# Designing a minibinder against the tail terminator

Our target is the tail terminator, with this sequence: MARPRLELQKILKDIVPNVYFQPPNNLQMAYPCIIYARDNMDVSYADNGPYRHAIRYEVTVIDQNPDSALVDQVALLPLASHNRFFTADNLNHDVFTLYF

The minibinder started from this sequence: SENEYLEYIDRIADKVLEVEPGLDKEEVKKAIAKIFKEAGGIDLNEYKLFLSDEILLLELVEMVKKELQ

Here is the predicted structure of the unmutated complex.
Amino acid sequence: MARPRLELQKILKDIVPNVYFQPPNNLQMAYPCIIYARDNMDVSYADNGPYRHAIRYEVTVIDQNPDSALVDQVALLPLASHNRFFTADNLNHDVFTLYF
Amino acid sequence: SENEYLEYIDRIADKVLEVEPGLDKEEVKKAIAKIFKEAGGIDLNEYKLFLSDEILLLELVEMVKKELQ
């Protein structure tokens, strides 16, 4: 069974104070932060592994520090995998897929 | 603000009672406040999501029911 989103919220808040779930485009965010959203991919697809009954999230660490400790902490979360990195407006973005 | 927080808790509790009308509203409000505090707090857009997103609301209803067992 998928775990409640608010459990994931707490886990991410323990990593960094600024955590935003599916923020609207006009939200003024504080940095560093983690943003996350439910992924549109079908989470039931993980048929033979620990992912079978979990929700897939996209989790992005946004930090001005290129050596952000937050990235390492998210990378260590169970069922997290790093997808890509990019920069925009002098902010580093590390994008993860996380099954919860 | 404290008043805005309490207003959202009250509105979310009403939504929970629409799903589970047998629960006591004051106990539901206490459970919601505890759940949100244990999650590290929520911001304004998040409690708006509980008012409009059925998936999020139903997850909260199950958490409230467990809290009140």

The structures and outcomes I describe are a model's predictions, plausible but never checked by experiment.

## Binder helix 2 and its neighbours

Let's begin with E38R. Relative to the starting binder, our first parent, this mutation made the predicted interaction with the target far weaker. E38, on binder helix 2, had only grazed target K10, and with arginine there the model could no longer place the binder reliably. Turning a negative charge positive near a lysine may have introduced repulsion, although so light a contact is thin evidence.

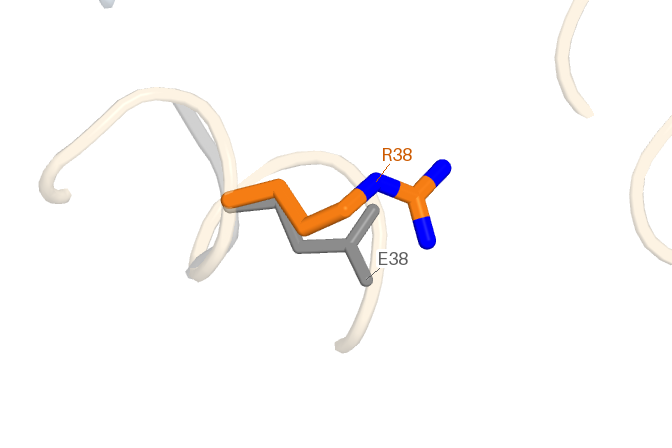
E38R laid onto the parent's pose, with no target residue near enough to draw; in the close-ups, the old side chain is gray, the new one orange and target residues blue. Throughout, dashed lines are the polar contacts of just the one model drawn; the discussion ignores those that don't recur across predictions.

When G40K/N45D was introduced into the same parent, predicted binding declined sharply. Binder G40 sat in a loop, brushing target K10 and K13, while N45 on helix 3 rested against target P24. The variant had no dependable bound structure. You might suspect the new lysine beside other lysines, or the loss of a flexible glycine, but we cannot separate either from the change at 45.

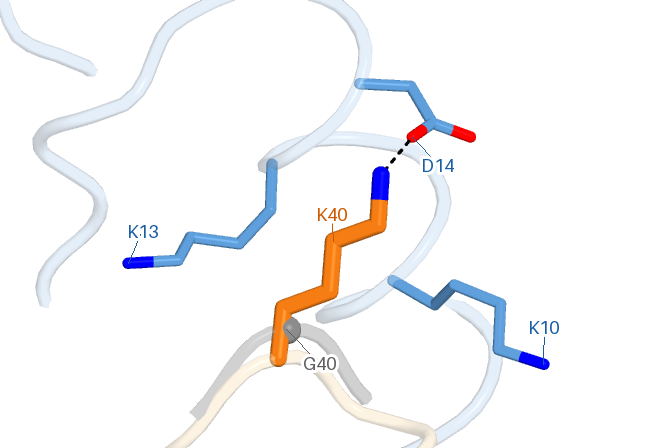
G40K shown with target K10, K13 and D14.

## Position 56 on binder helix 4

Introducing L56E raised predicted binding a great deal, and this design became the parent. The leucine had packed against target F21. The glutamate instead lay along target R5 and formed salt bridges with both R5 and R38. Elsewhere, binder D53 lost its salt bridge to target R38, and binder I55 stopped packing against that arginine. My reading is that a carboxylate within reach of both positive side chains was worth more than everything given up, even the leucine's natural match with an aromatic ring.

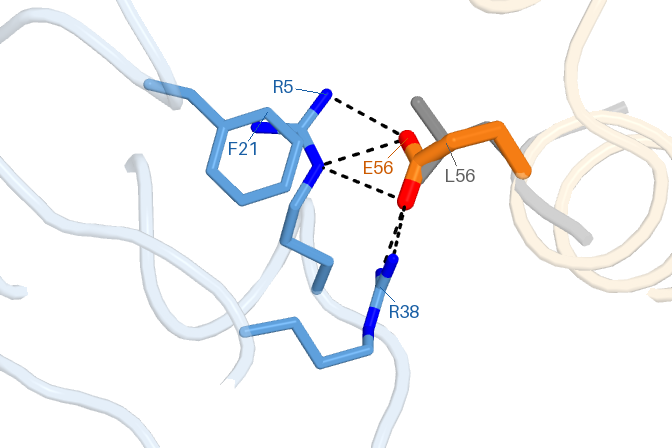
L56E shown with target R5, F21 and R38.

The new parent was then altered by G40Q/E56Y, and its modelled grip on the target was greatly loosened. Binder G40 had been just within reach of target K13, and E56 had been paired with target R5 and R38. No trustworthy placement emerged for the variant. Tyrosine cannot supply the charge for those salt bridges, which is a plausible cause, but the loop glycine changed too.

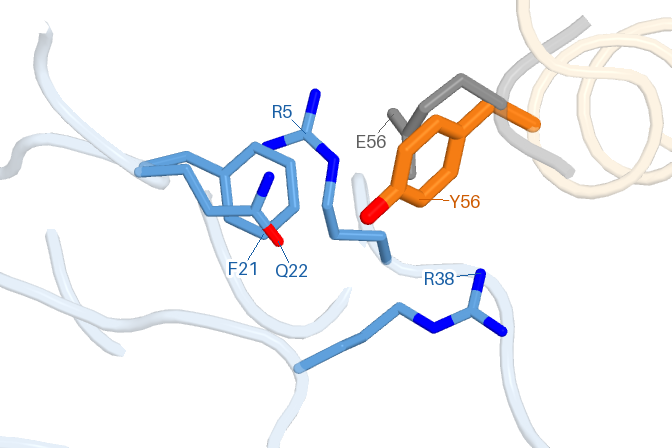
E56Y, from G40Q/E56Y, shown with target R5, F21, Q22 and R38.

Next, E56R: a far worse binder, by prediction. Here the glutamate was the only residue to change, and the model failed to settle on a complex. An arginine would bring positive charge to the very spot where an acid had joined target R5 and R38, so attraction probably gave way to repulsion. The parent kept E56.

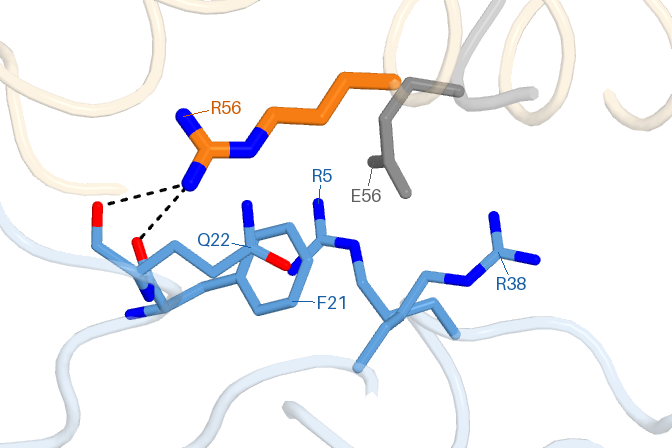
E56R shown with target R5, F21, Q22 and R38.

## Across binder helices 3 and 4

Relative to the parent, L49F made the computed interaction stronger, and it was carried forward alongside L56E. On helix 3, the leucine had packed against target F21; the phenylalanine kept that contact and reached target Q22 as well. Binder E46 gained a hydrogen bond to the backbone of target F21 but lost its salt bridge to R5. Binder E59 settled against target P4, while binder N45 eased off target P24. The broader, flat side chain probably covered this surface better, though the surrounding shifts may have mattered too.

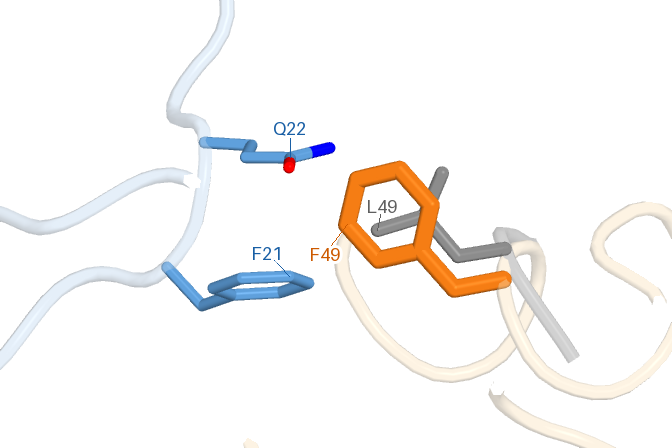
L49F shown with target F21 and Q22.

When I55R was introduced, predicted binding held about steady, so the parent stayed as it was. In this parent, binder I55 on helix 4 lay against target R38 again. The arginine kept that packing and also reached the target's own I55, but it placed a positive charge close to R38. Perhaps the extra contact and the repulsion roughly cancelled.

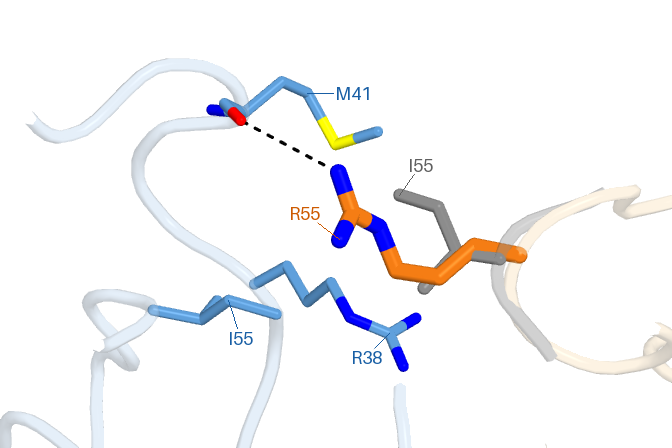
Binder mutation I55R shown with target R38, M41 and I55.

Introducing D43Q/F49V lowered predicted binding substantially. In the loop before helix 3, binder D43 had skimmed target V19 and Y20, and the glutamine now packed against Y20. At 49, however, the ring that had covered target F21 and Q22 became a valine that hardly reached F21. I suspect the smaller side chain, since phenylalanine had already outperformed leucine there, but neither mutation was tried alone.

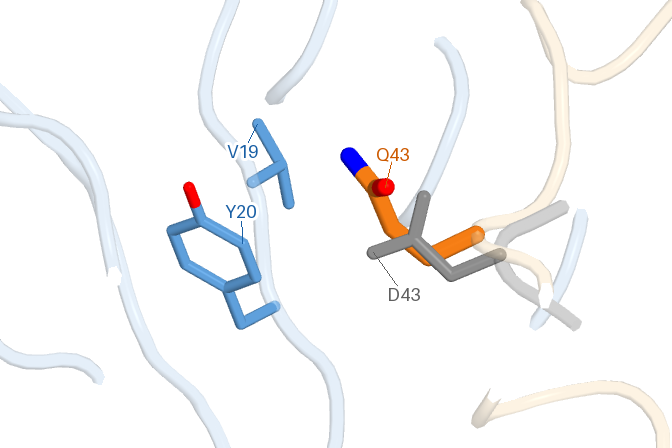
D43Q shown with target V19 and Y20.

The parent was next altered by E56A/E62Y, and its predicted hold became much looser. Alanine at 56 made no lasting contact, where glutamate had packed and paired with target R5 and R38. Position 62, also on helix 4, had no consistent target partner before or after. Binder F49 lost target Q22, and binder E59 lost a salt bridge to target R38. New contacts from binder I42 to target L6 and binder E46 to target R5 did not compensate. The missing acid at 56 seems the likelier cause, though E62Y may have contributed.

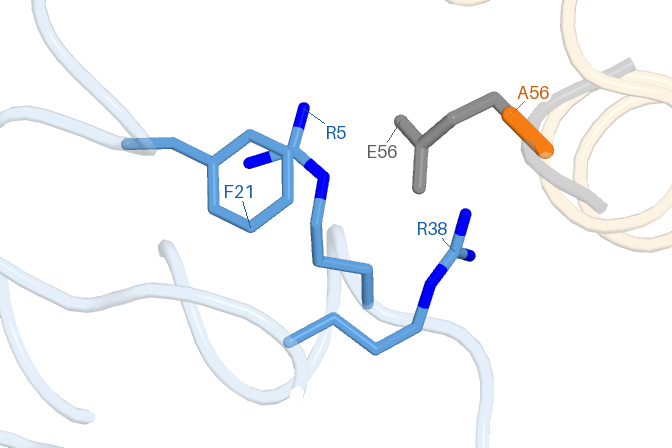
E56A shown with target R5, F21 and R38.

## Either side of the loop joining binder helices 2 and 3

Now N45S: a worse binder in the model. The asparagine on helix 3 had only light contact with target P24 and L27. The serine packed against P24, and the backbone of binder G41 gained a hydrogen bond to target Q9. These look like gains, so the contacts don't explain the decline.

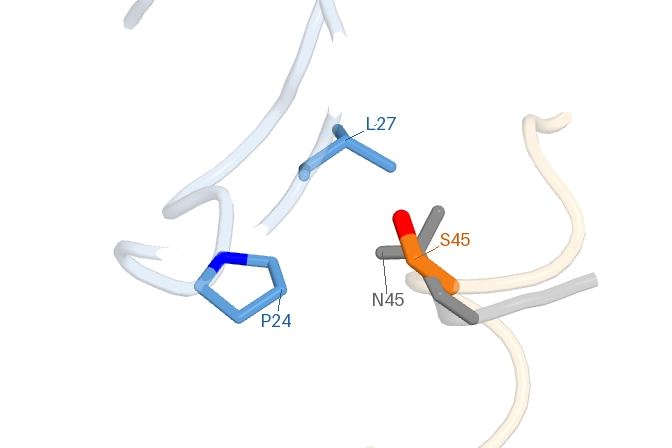
N45S shown with target P24 and L27.

Compared with the parent, A39N made the predicted interaction far weaker. The alanine on helix 2 had tucked its methyl group against target L6, and with asparagine the binder's placement became uncertain. A larger, polar amide is probably a poor fit beside that leucine, because it needs both room and hydrogen-bonding partners.

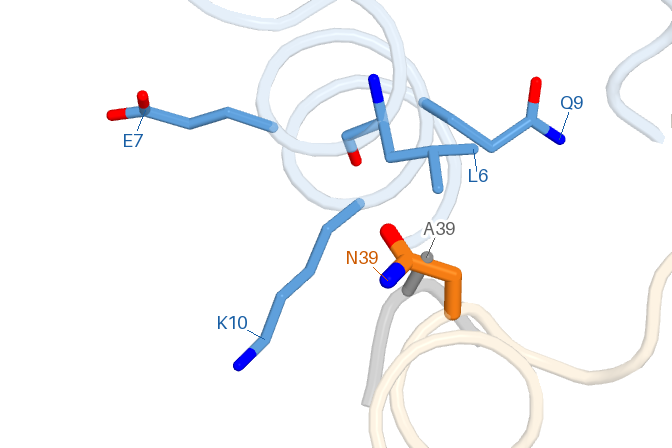
A39N shown with target L6, E7, Q9 and K10.

When N45F/E54P went into the parent, predicted binding improved, and both mutations were carried forward. Where the asparagine had merely brushed target P24 and L27, the phenylalanine spread across Y20, P23, P24 and L27. Binder E46 also recovered its salt bridge to target R5. Position 54, at the start of helix 4, made no persistent target contact as either residue.

Aromatic rings sit well against prolines and other nonpolar side chains, so F45 offers the visible explanation. But proline is often comfortable at the beginning of a helix and could have helped indirectly, so the credit belongs to the pair.

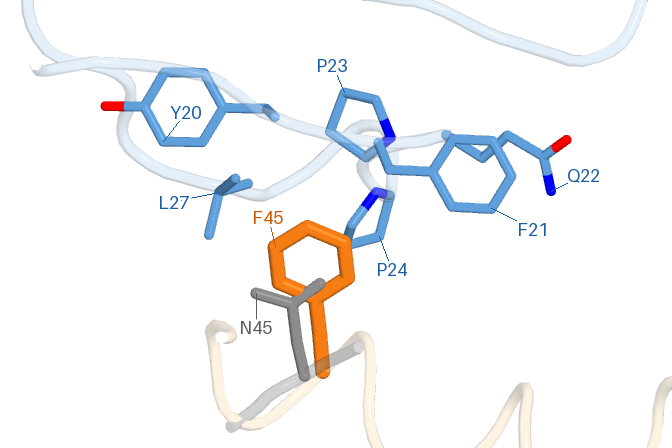
N45F shown with target Y20, F21, Q22, P23, P24 and L27.

## Around the target's N-terminal end and R38

Introducing F49Y/E59K into this new parent lowered computed binding by a wide margin. Tyrosine at 49 kept target F21 but lost Q22. On helix 4, binder E59 had packed on target P4, hydrogen-bonded to the backbone of R5 and formed a salt bridge with R38. The lysine traded all of that for a hydrogen bond to the backbone of target A2. Reversing a charge beside the arginines looks costly, although the tyrosine's added hydroxyl may share the blame.

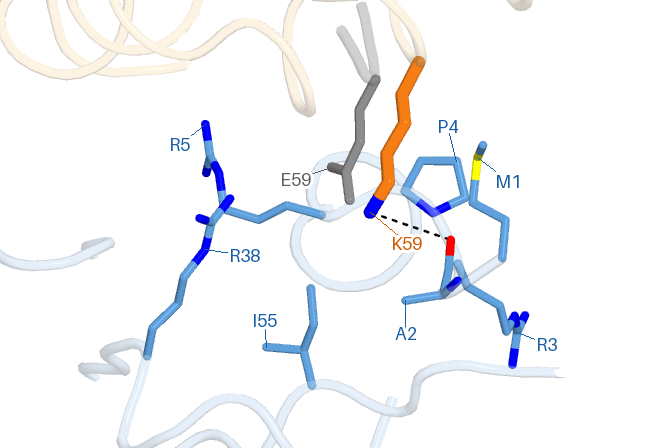
E59K shown with target residues including A2, P4, R5 and R38.

The parent was then altered by E56Y alone, and its modelled grip slackened greatly. The tyrosine packed against target F21, as the original leucine had, and the salt bridges from 56 to target R5 and R38 disappeared. Binder I55 and E59 also lost their contacts with R38. So this mutation was damaging even without G40Q, which suggests that aromatic packing could not stand in for charge here.

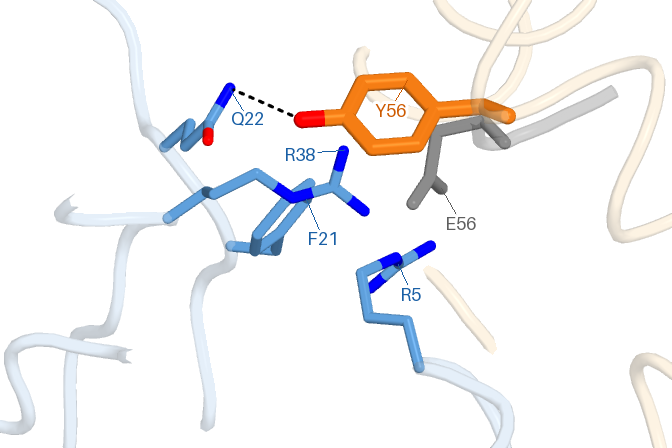
E56Y as a single mutation, shown with target R5, F21, Q22 and R38.

Then E56T: a much poorer binder, as predicted by the model. Threonine made a hydrogen bond to target R38, but gave up the glutamate's packing on R5 and its salt bridges to both arginines. Being polar was apparently not enough, since this short, neutral side chain has neither the reach nor the charge of glutamate.

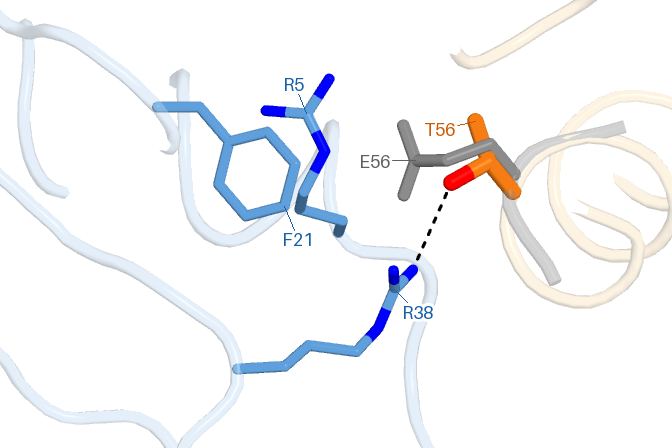
E56T shown with target R5, F21 and R38.

Relative to the parent, F36P made the predicted interaction much weaker. Binder F36 had packed against target L6, and the variant yielded no convincing complex. Proline removes the large ring and also lacks the backbone NH that a helix uses for hydrogen bonding. Unlike P54 at the start of helix 4, this proline fell within helix 2, so it may have damaged the fold as well as the contact.

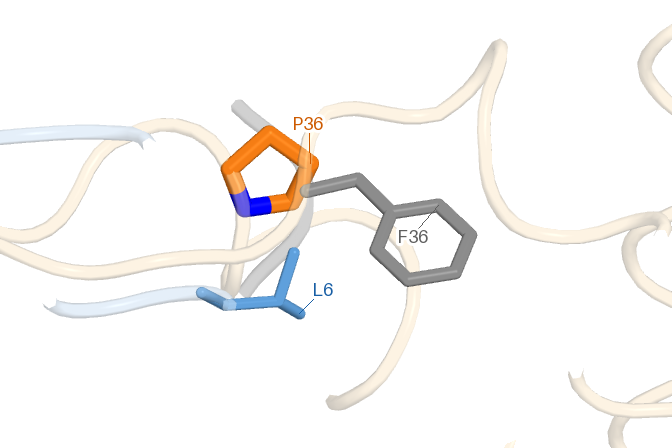
F36P laid onto the parent's pose, shown with target L6.

When E56R was introduced again, now into a parent carrying F45, F49 and P54, predicted binding declined steeply. As before, replacing the glutamate that bridged target R5 and R38 left the model unsure where the binder belonged. The added aromatic packing on helix 3 apparently could not offset a positive charge facing those arginines.

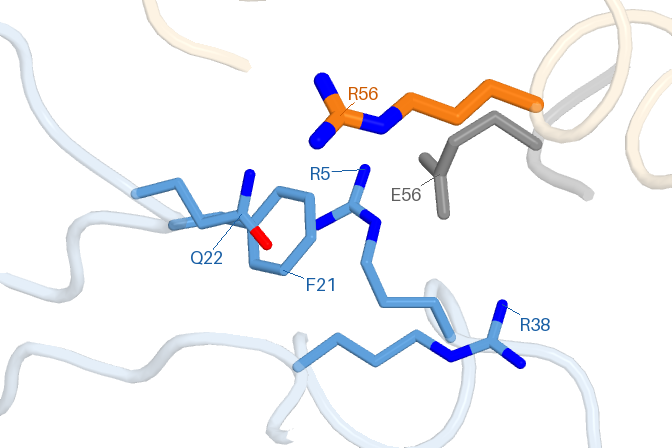
E56R in the later parent, shown with target R5, F21, Q22 and R38.

Introducing E46Y lowered predicted binding severely. On helix 3, the glutamate had formed a salt bridge with target R5 while resting against F21. With tyrosine, there was no reliable bound arrangement to inspect. Lost charge, added bulk or both could be responsible; remember that L49F had improved the prediction while losing this salt bridge, so the bridge alone may not be the explanation.

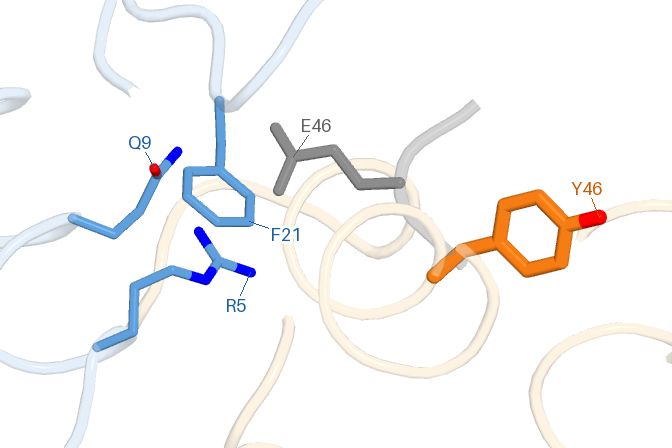
E46Y laid onto the parent's pose, shown with target R5, Q9 and F21.

## The interface as a whole

The best design carried N45F/L49F/E54P/L56E. It was predicted to bind far better than the starting binder, and its interface was modelled with confidence.

Here is its sequence: SENEYLEYIDRIADKVLEVEPGLDKEEVKKAIAKIFKEAGGIDLFEYKFFLSDPIELLELVEMVKKELQ

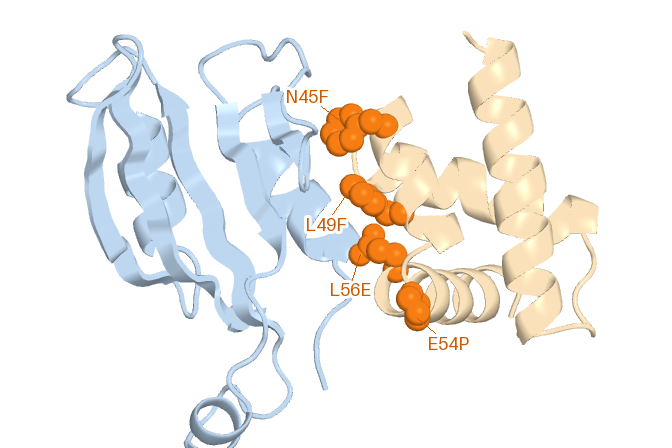
The whole final complex, with the target in pale blue, the binder in pale orange and side chains that differ from the start as orange spheres.

So what does this target want? First, the predictions favor acidic side chains facing target R5 and R38. The clearest case was glutamate at binder position 56, which far outperformed leucine, tyrosine, threonine and arginine. Around it, binder E46 paired with R5, binder D53 and E59 paired with R38, and binder I55 packed against R38.

Second, they favor aromatic rings on helix 3, lying over the target stretch from Y20 to L27. Phenylalanine at binder position 49 beat leucine directly, while phenylalanine at 45 was tested only together with proline at 54.

Third, they favor keeping a nonpolar surface around target L6, supplied by binder F36, A39, F50 and M63, with position 39 probably best left small.

Finally, they argue against a neutral or positive residue at binder position 56, tyrosine at 46, serine at 45 and proline within helix 2. Added positive charge deserves caution generally. It was tolerated at binder position 55, but fared badly at 38 and, alongside other mutations, at 40 and 59.